User: The target is the BRCT domain of DNA ligase from Acanthamoeba polyphaga mimivirus: NSEGIFQNQTVVFTGFRNADWQKFIENEGGKVSGSVSKNTSLLVYNDGEESSAKYQKAKQLGIKTMTKSSFSKKFEK

The starting design is a 115-residue nanobody: QLQLVESGGGLVQAGGSMRLSCAASRNLRFASMGWHRQAPGKQRELVAKIIYRRTDYADSVKGRFTISRDNTKNTVYLQMNSLKVEDTAVYYCAAQFFLDVDDYWGQGTQVTVSS

Modelled complex:
Amino acid sequence: NSEGIFQNQTVVFTGFRNADWQKFIENEGGKVSGSVSKNTSLLVYNDGEESSAKYQKAKQLGIKTMTKSSFSKKFEK
Amino acid sequence: QLQLVESGGGLVQAGGSMRLSCAASRNLRFASMGWHRQAPGKQRELVAKIIYRRTDYADSVKGRFTISRDNTKNTVYLQMNSLKVEDTAVYYCAAQFFLDVDDYWGQGTQVTVSS
């Protein structure tokens, strides 16, 4: 499907890695990037870790942020 | 803004069937969709959820209820068969997008199952 759930969306993880989530995002048309830019759609960060350089840059650029816990709930029952 | 509007509720006899619909004001392709219910004096509980290609059901409705969606109509359905008095509740449609922190909820539709 060329128009997956994450079509044209770029996600950045900070403070952790998750290969299964990265594969899901990529299979659904998205990208997982190592850095935050104006083209970043979402930054996912560890709960309570609001001091990271990536988090601060996301806030500065107005990029949407989400805790790891909140993001993982998208997959739960 | 996403708006969700439930319909199809009403009065039905035990053992009967009813189909609820949830119309969305925009595309649901990128959403996890669910039905929740709240009976008087009880906490709201998840009834059924559809995410991507997976469906999940509360144990109390498994085998009797089926969630489905039609993305071309921006609509999610809950088919309820073999209804029991215990299924009486207000049923709410909910949506979660992977890129949004907030959940979206409809206004609810009353389902009343009479003995």

How does it sit on the target?

Reply: It has no reliably predicted placement, so its contacts are unknown. All structures and binding outcomes here are computed, not measured. Numbering runs sequentially along each chain, without an antibody scheme. Each round modifies the baseline, meaning the best design so far.

User: Round 1 changes the binder's CDR1 loop, with R to Y at position 29 and F to S at position 30. Is that stronger, weaker or unchanged?

Reply: Predicted binding is about unchanged, and the baseline stays. The loop loses a positive charge and has its aromatic ring one position earlier, but the binder finds no definite placement.

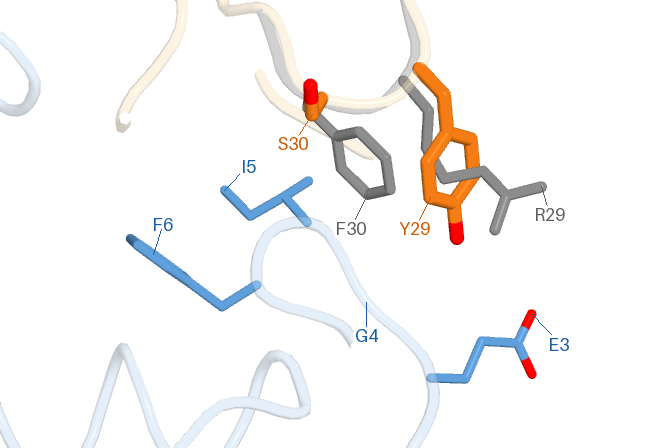
R to Y at position 29 and F to S at position 30, with old side chains gray, new ones orange, and target E3, G4, I5 and F6 blue. Throughout, dashed lines are the polar contacts of just the one model drawn; the description keeps to bonds found in a majority of the models.

User: Round 2 pairs R to Y at position 29 with F to Q at position 98, in CDR3. Is this a gain-of-binding variant?

Reply: No, it is predicted to lose binding and is dropped. Y29 also appears in the neutral first round, so suspicion falls on replacing the hydrophobic F98 with a polar amide, though that substitution is not isolated.

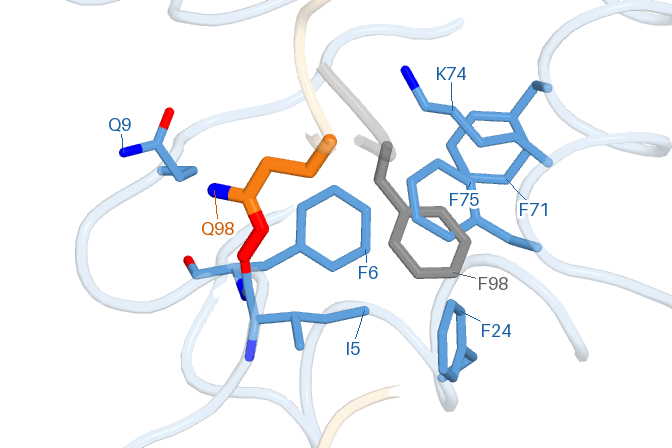
F to Q at position 98, with target I5, F6, F24 and F75.

User: Round 3 makes I to W at position 51, in CDR2, and D to T at position 100, in CDR3. Will it bind worse?

Reply: No, about equally in the prediction, so the baseline holds. Adding a bulky ring and removing an acid leaves the placement uncertain.

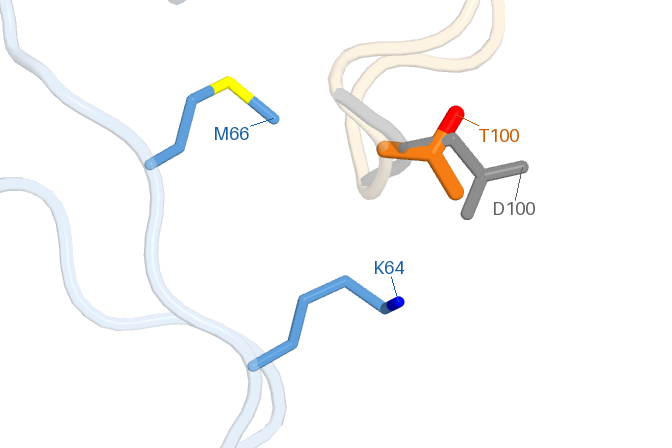
D to T at position 100, with target K64 and M66.

User: I only have budget for improvements. Does round 4 qualify, with I to L at position 51, Q to E at position 96 and F to L at position 98?

Reply: It doesn't; predicted binding goes down. Two side chains stay hydrophobic but change shape, and CDR3 gains an acid. There are no dependable contacts to explain the loss.

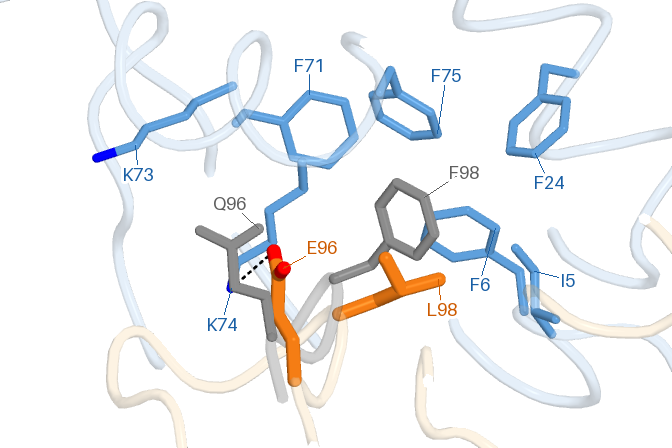
F to L at position 98 and Q to E at position 96, with target I5, F6, K73 and K74.

User: How would you classify round 5, D to W at position 100 and V to N at position 101?

Reply: As a weaker predicted binder, which is set aside. CDR3 trades an acid for a large aromatic and a small hydrophobe for an amide, and their effects cannot be separated.

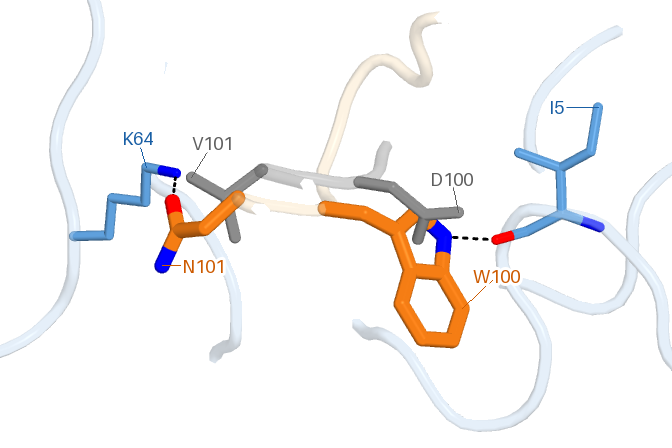
D to W at position 100 and V to N at position 101, with target I5 and K64 and the old binder overlaid on the new pose.

User: Does round 6 gain binding, with Y to F at position 52, in CDR2, and D to L at position 100?

Reply: No, modelled binding falls, and neither is kept. Both substitutions make the loops more hydrophobic, which is not enough here to settle the binder on a site.

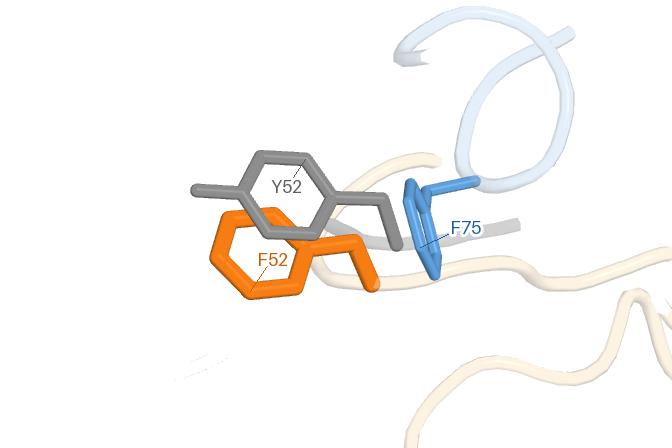
Y to F at position 52, with target F75 and the old binder overlaid on the new pose.

User: Round 7 has Y to K at position 52, R to N at position 54 and F to K at position 98. Is binding going to suffer?

Reply: Yes, it is predicted to be worse, so the baseline stands. Turning two aromatics into lysines may remove useful packing surface, but the placement is too uncertain to tell.

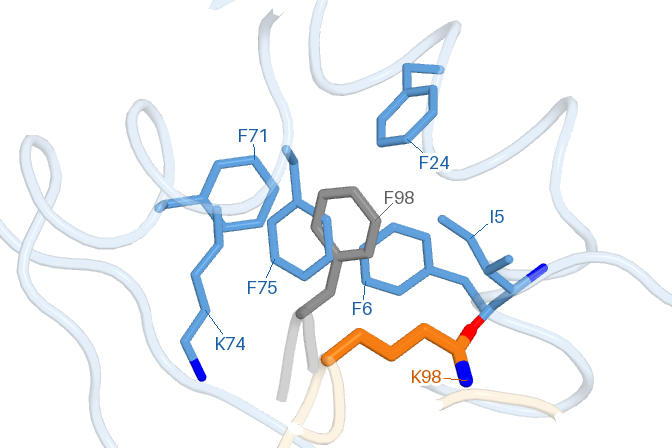
F to K at position 98, with target I5, F6, F24 and F75.

User: Will round 8 bind worse, with Y to F at position 52 and R to T at position 54?

Reply: No, it is expected to bind about equally and is not carried forward. CDR2 sheds a hydroxyl and a positive charge, with no clear binding mode emerging.

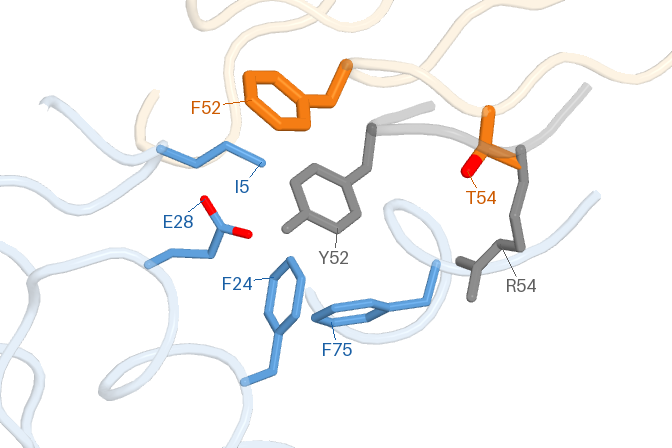
Y to F at position 52 and R to T at position 54, with target I5, F24, E28 and F75.

User: Round 9 makes K to E at position 49, in CDR2, and L to E at position 99, in CDR3. Does it earn a place in my budget?

Reply: It doesn't; computed binding drops. The added negative charge or the lost hydrophobic leucine could be responsible, and no reliable contacts distinguish them.

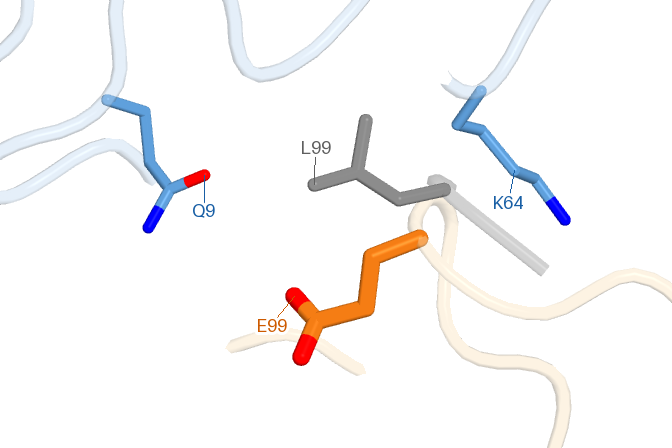
L to E at position 99, with target Q9 and K64 and the old binder overlaid on the new pose.

User: Summarise the binding consequence of round 10, Q to T at position 96, in CDR3.

Reply: Greatly enhanced predicted binding, making this the new baseline. The binder now has a defined placement, with its T96 resting against K74 in a target helix. This lone substitution earns the credit, though that contact hardly explains so large a gain. Threonine's branched side chain may favor a CDR3 shape that, in this sequence, presents the binder's F98 and L99 to the hydrophobic patch around target F6.

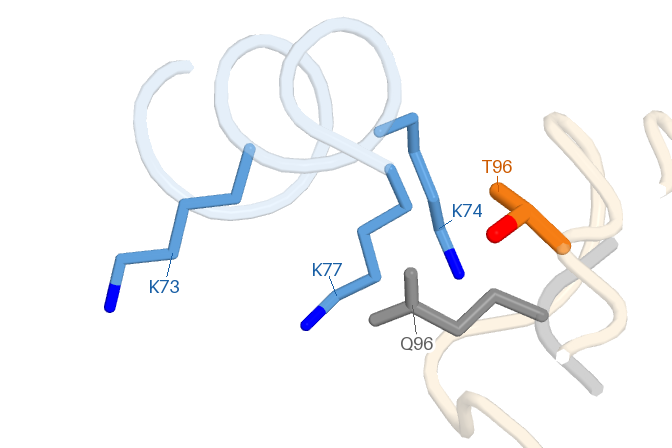
Q to T at position 96, with target K73, K74 and K77.

User: Round 11 makes L to F at position 99 and D to T at position 100. Binder L99 lies against target F6, Q9 and L42 and has a backbone hydrogen bond to K64. Binder D100 forms a salt bridge with K64 and a backbone hydrogen bond to K74. Stronger, weaker or unchanged?

Reply: Far weaker in the prediction, and it is discarded. The placement becomes uncertain again. Enlarging one side chain while removing the neighboring salt bridge may unseat CDR3, but neither substitution can be blamed alone.

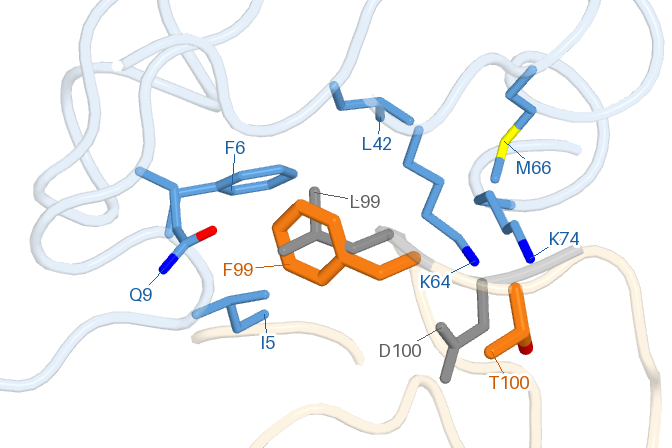
L to F at position 99 and D to T at position 100, with target F6, Q9, L42 and K64.

User: Round 12 takes D to T at position 100 by itself, replacing the acid that pairs with target K64. Does that count as a gain?

Reply: No, predicted binding declines, though less than with the pair, and D100 stays. T100 keeps the backbone bond to target K74 but loses the salt bridge, a likely cause. Elsewhere, binder K49 and Y52 gain contact with target K77 and E28, respectively, while hydrogen bonds to target Q7 and E3 disappear, as does binder I51's contact with I5.

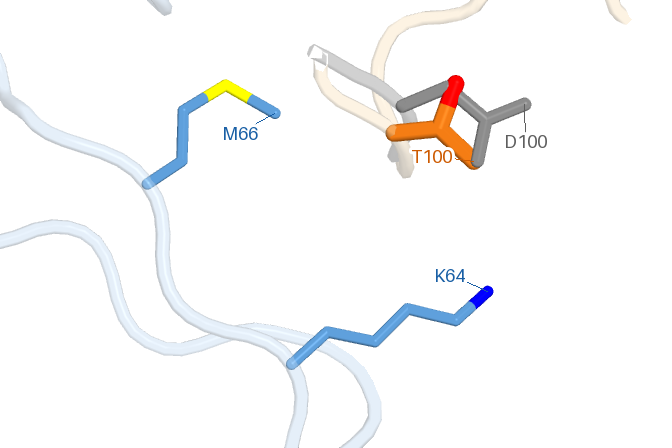
D to T at position 100, with target K64 and M66.

User: Round 13 makes R to A at position 29, F to E at position 98 and V to Q at position 101. Binder R29 hydrogen-bonds to target Q7, and V101's backbone to K74. F98 nestles among target I5, F6, F24, F71, K74 and F75. Will this bind worse?

Reply: Yes, far worse by prediction, with no clear placement, so the baseline holds. Burying a charged glutamate in that largely hydrophobic pocket is probably costly, although the other substitutions may contribute.

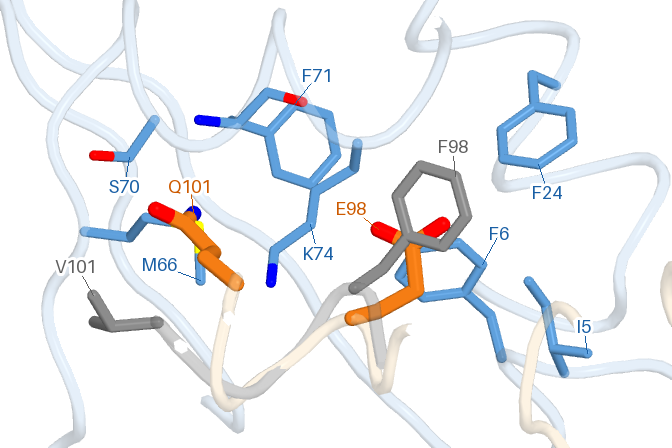
F to E at position 98 and V to Q at position 101, overlaid on the earlier pose, with target F6, F24, M66 and K74.

User: Round 14 has I to Y at position 51, R to N at position 54 and T to E at position 96. Binder I51 touches target I5 and F24, R54 forms a salt bridge with target E28, and T96 leans on K74. Is it worth my budget?

Reply: It isn't; predicted binding falls sharply and the placement is no longer dependable. Tyrosine may crowd the hydrophobic patch, and asparagine cannot keep the salt bridge. The part played by E96 cannot be separated from these.

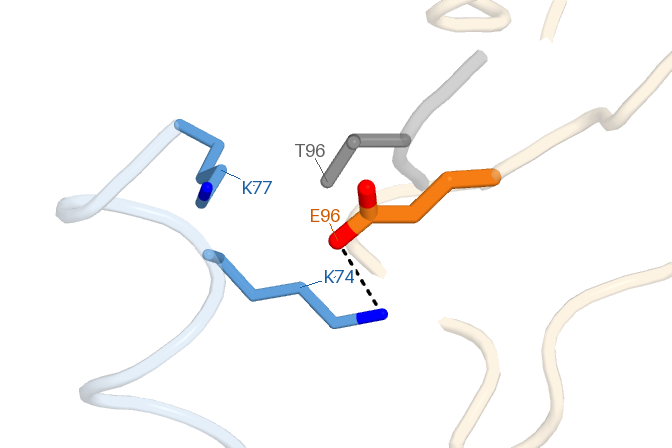
T to E at position 96, with target K74 and K77.

User: Round 15 makes K to S at position 49, R to I at position 54 and T to Q at position 96. Binder K49 only grazes target F75 and K77, while R54 and T96 meet E28 and K74. What is the consequence?

Reply: Greatly reduced predicted binding, without a settled placement, so nothing is kept. Undoing round 10 is a plausible cause, perhaps compounded by losing the charge pair with target E28.

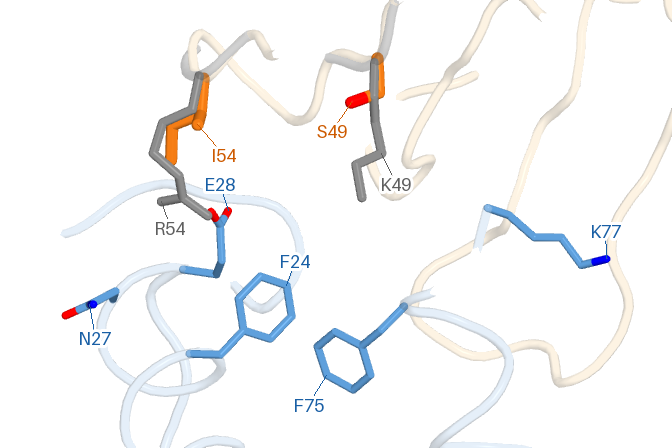
R to I at position 54 and K to S at position 49, overlaid on the earlier pose, with target E28, F75 and K77.

User: Round 16 makes Y to L at position 52 and D to I at position 100. Binder Y52 lies against target E3 and G4, hydrogen-bonding to E3, and D100 pairs with K64. Which bin does it go in?

Reply: Weaker binder, as modelled, and the baseline stays. L52 touches target I5, and I100 retains only the backbone bond to K74. Binder F30 and V101 gain packing, but the K64 salt bridge goes, as does one between binder R53 and target E3. The new packing seemingly fails to repay the lost polar contacts.

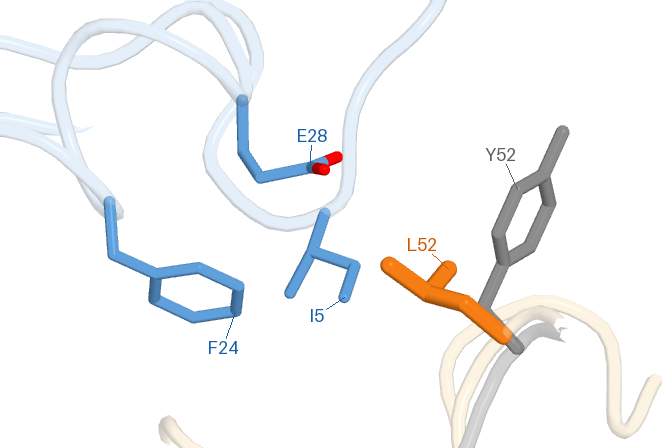
Y to L at position 52, with target I5, F24 and E28 and the old binder overlaid on the new pose.

User: Round 17 makes Y to G at position 52, F to L at position 98 and L to F at position 99. Binder Y52 meets target E3 and G4, F98 fills the hydrophobic pocket, and L99 touches target F6, Q9 and L42. Is this a gain-of-binding variant?

Reply: Yes, it gains predicted binding and becomes the baseline. The binder shifts, with L98 against target I5 and F6, F99 against Q9 and L42, and G52 just brushing I5 and E28. Binder R29 trades its bond to target Q7 for a salt bridge with E3, F30 moves from I5 to Q9, and framework L46 reaches target K77.

L98 and F99 each appear in an earlier losing combination. Removing the tyrosine may allow a placement that suits them together, but no substitution is isolated.

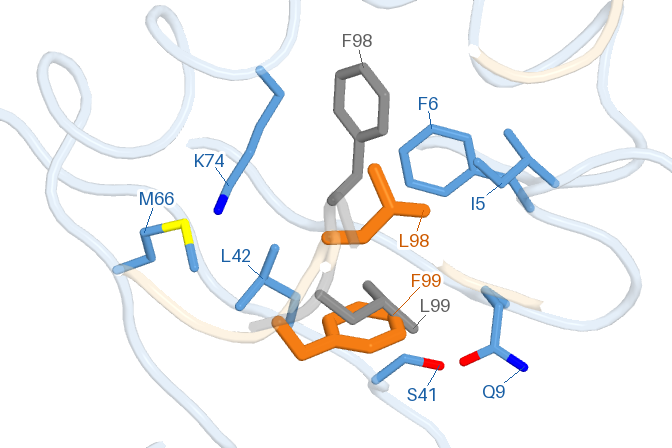
F to L at position 98 and L to F at position 99, with target I5, F6, Q9 and L42.

User: Round 18 makes I to L at position 51 and T to E at position 96. Binder I51 now touches target F24, K74 and F75, and T96 hydrogen-bonds to K74. Is this going to bind worse?

Reply: No, it is predicted to bind better, and both are kept. L51 sits against target F24 and F75, while E96 only skims K73 and K74. Leucine may fit the rings better, and glutamate may feel the lysines' positive charge, but the contacts do not clearly explain the gain.

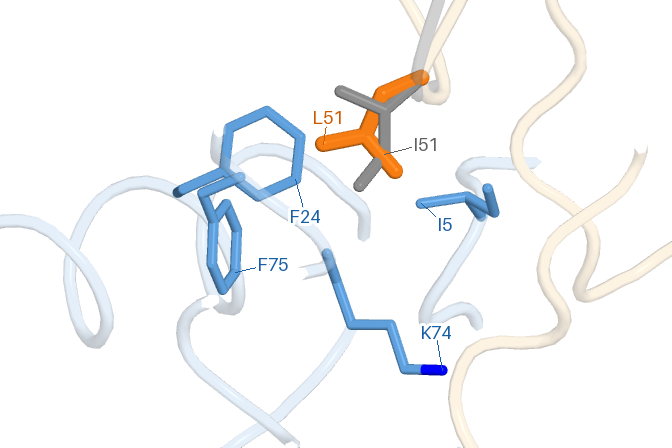
I to L at position 51, with target I5, F24, K74 and F75.

User: Which design is best overall?

Reply: The one from round 18: QLQLVESGGGLVQAGGSMRLSCAASRNLRFASMGWHRQAPGKQRELVAKILGRRTDYADSVKGRFTISRDNTKNTVYLQMNSLKVEDTAVYYCAAEFLFDVDDYWGQGTQVTVSS

It differs from the start by L51, G52, E96, L98 and F99 and is predicted to bind far better, with moderate confidence in the interface. Three of these make up the losing round 4, so their combined value appears to depend on G52, F99 or both.

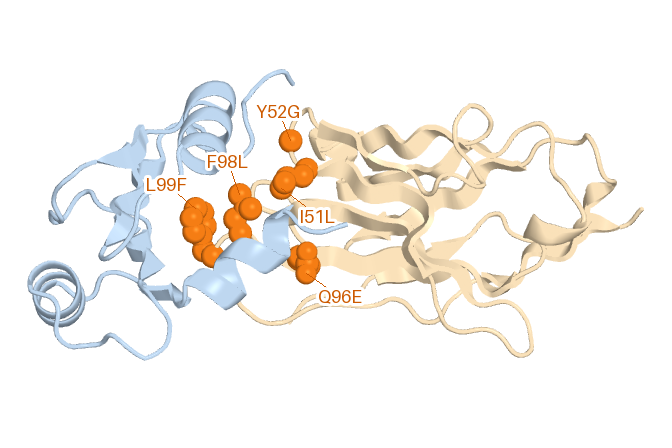
The whole final complex, with the target pale blue, the binder pale orange and side chains that differ from the start as orange spheres.

User: What does this target want from a binder?

Reply: The predictions favor a hydrophobic center, with binder L51 against target F24 and F75, L98 against I5, F6 and K74, and F99 against F6, Q9, L42 and K64. Glycine at binder position 52 accompanies this arrangement, and the backbones of binder F97 and D100 hydrogen-bond to target K74.

Around that center, they favor long basic side chains. Binder R29 and R53 pair with target E3 and E28, while K49 and R54 bond to the target backbone from K74 to E76. Binder F30 adds packing on target Q9, and L46 and D56 on K77. Position 96 does well with threonine, or with glutamate in the final setting. Aspartate remains the safest choice at 100, although its K64 salt bridge is absent from the final model.

The predictions argue against polar or charged residues at 98 and 99, hydrophobic replacements at 100, and removing R54 once the binder is seated, though all of that evidence comes from combined substitutions. They also favor judging a substitution together with its neighbors, since the same side chain can be part of a loss in one setting and a gain in another.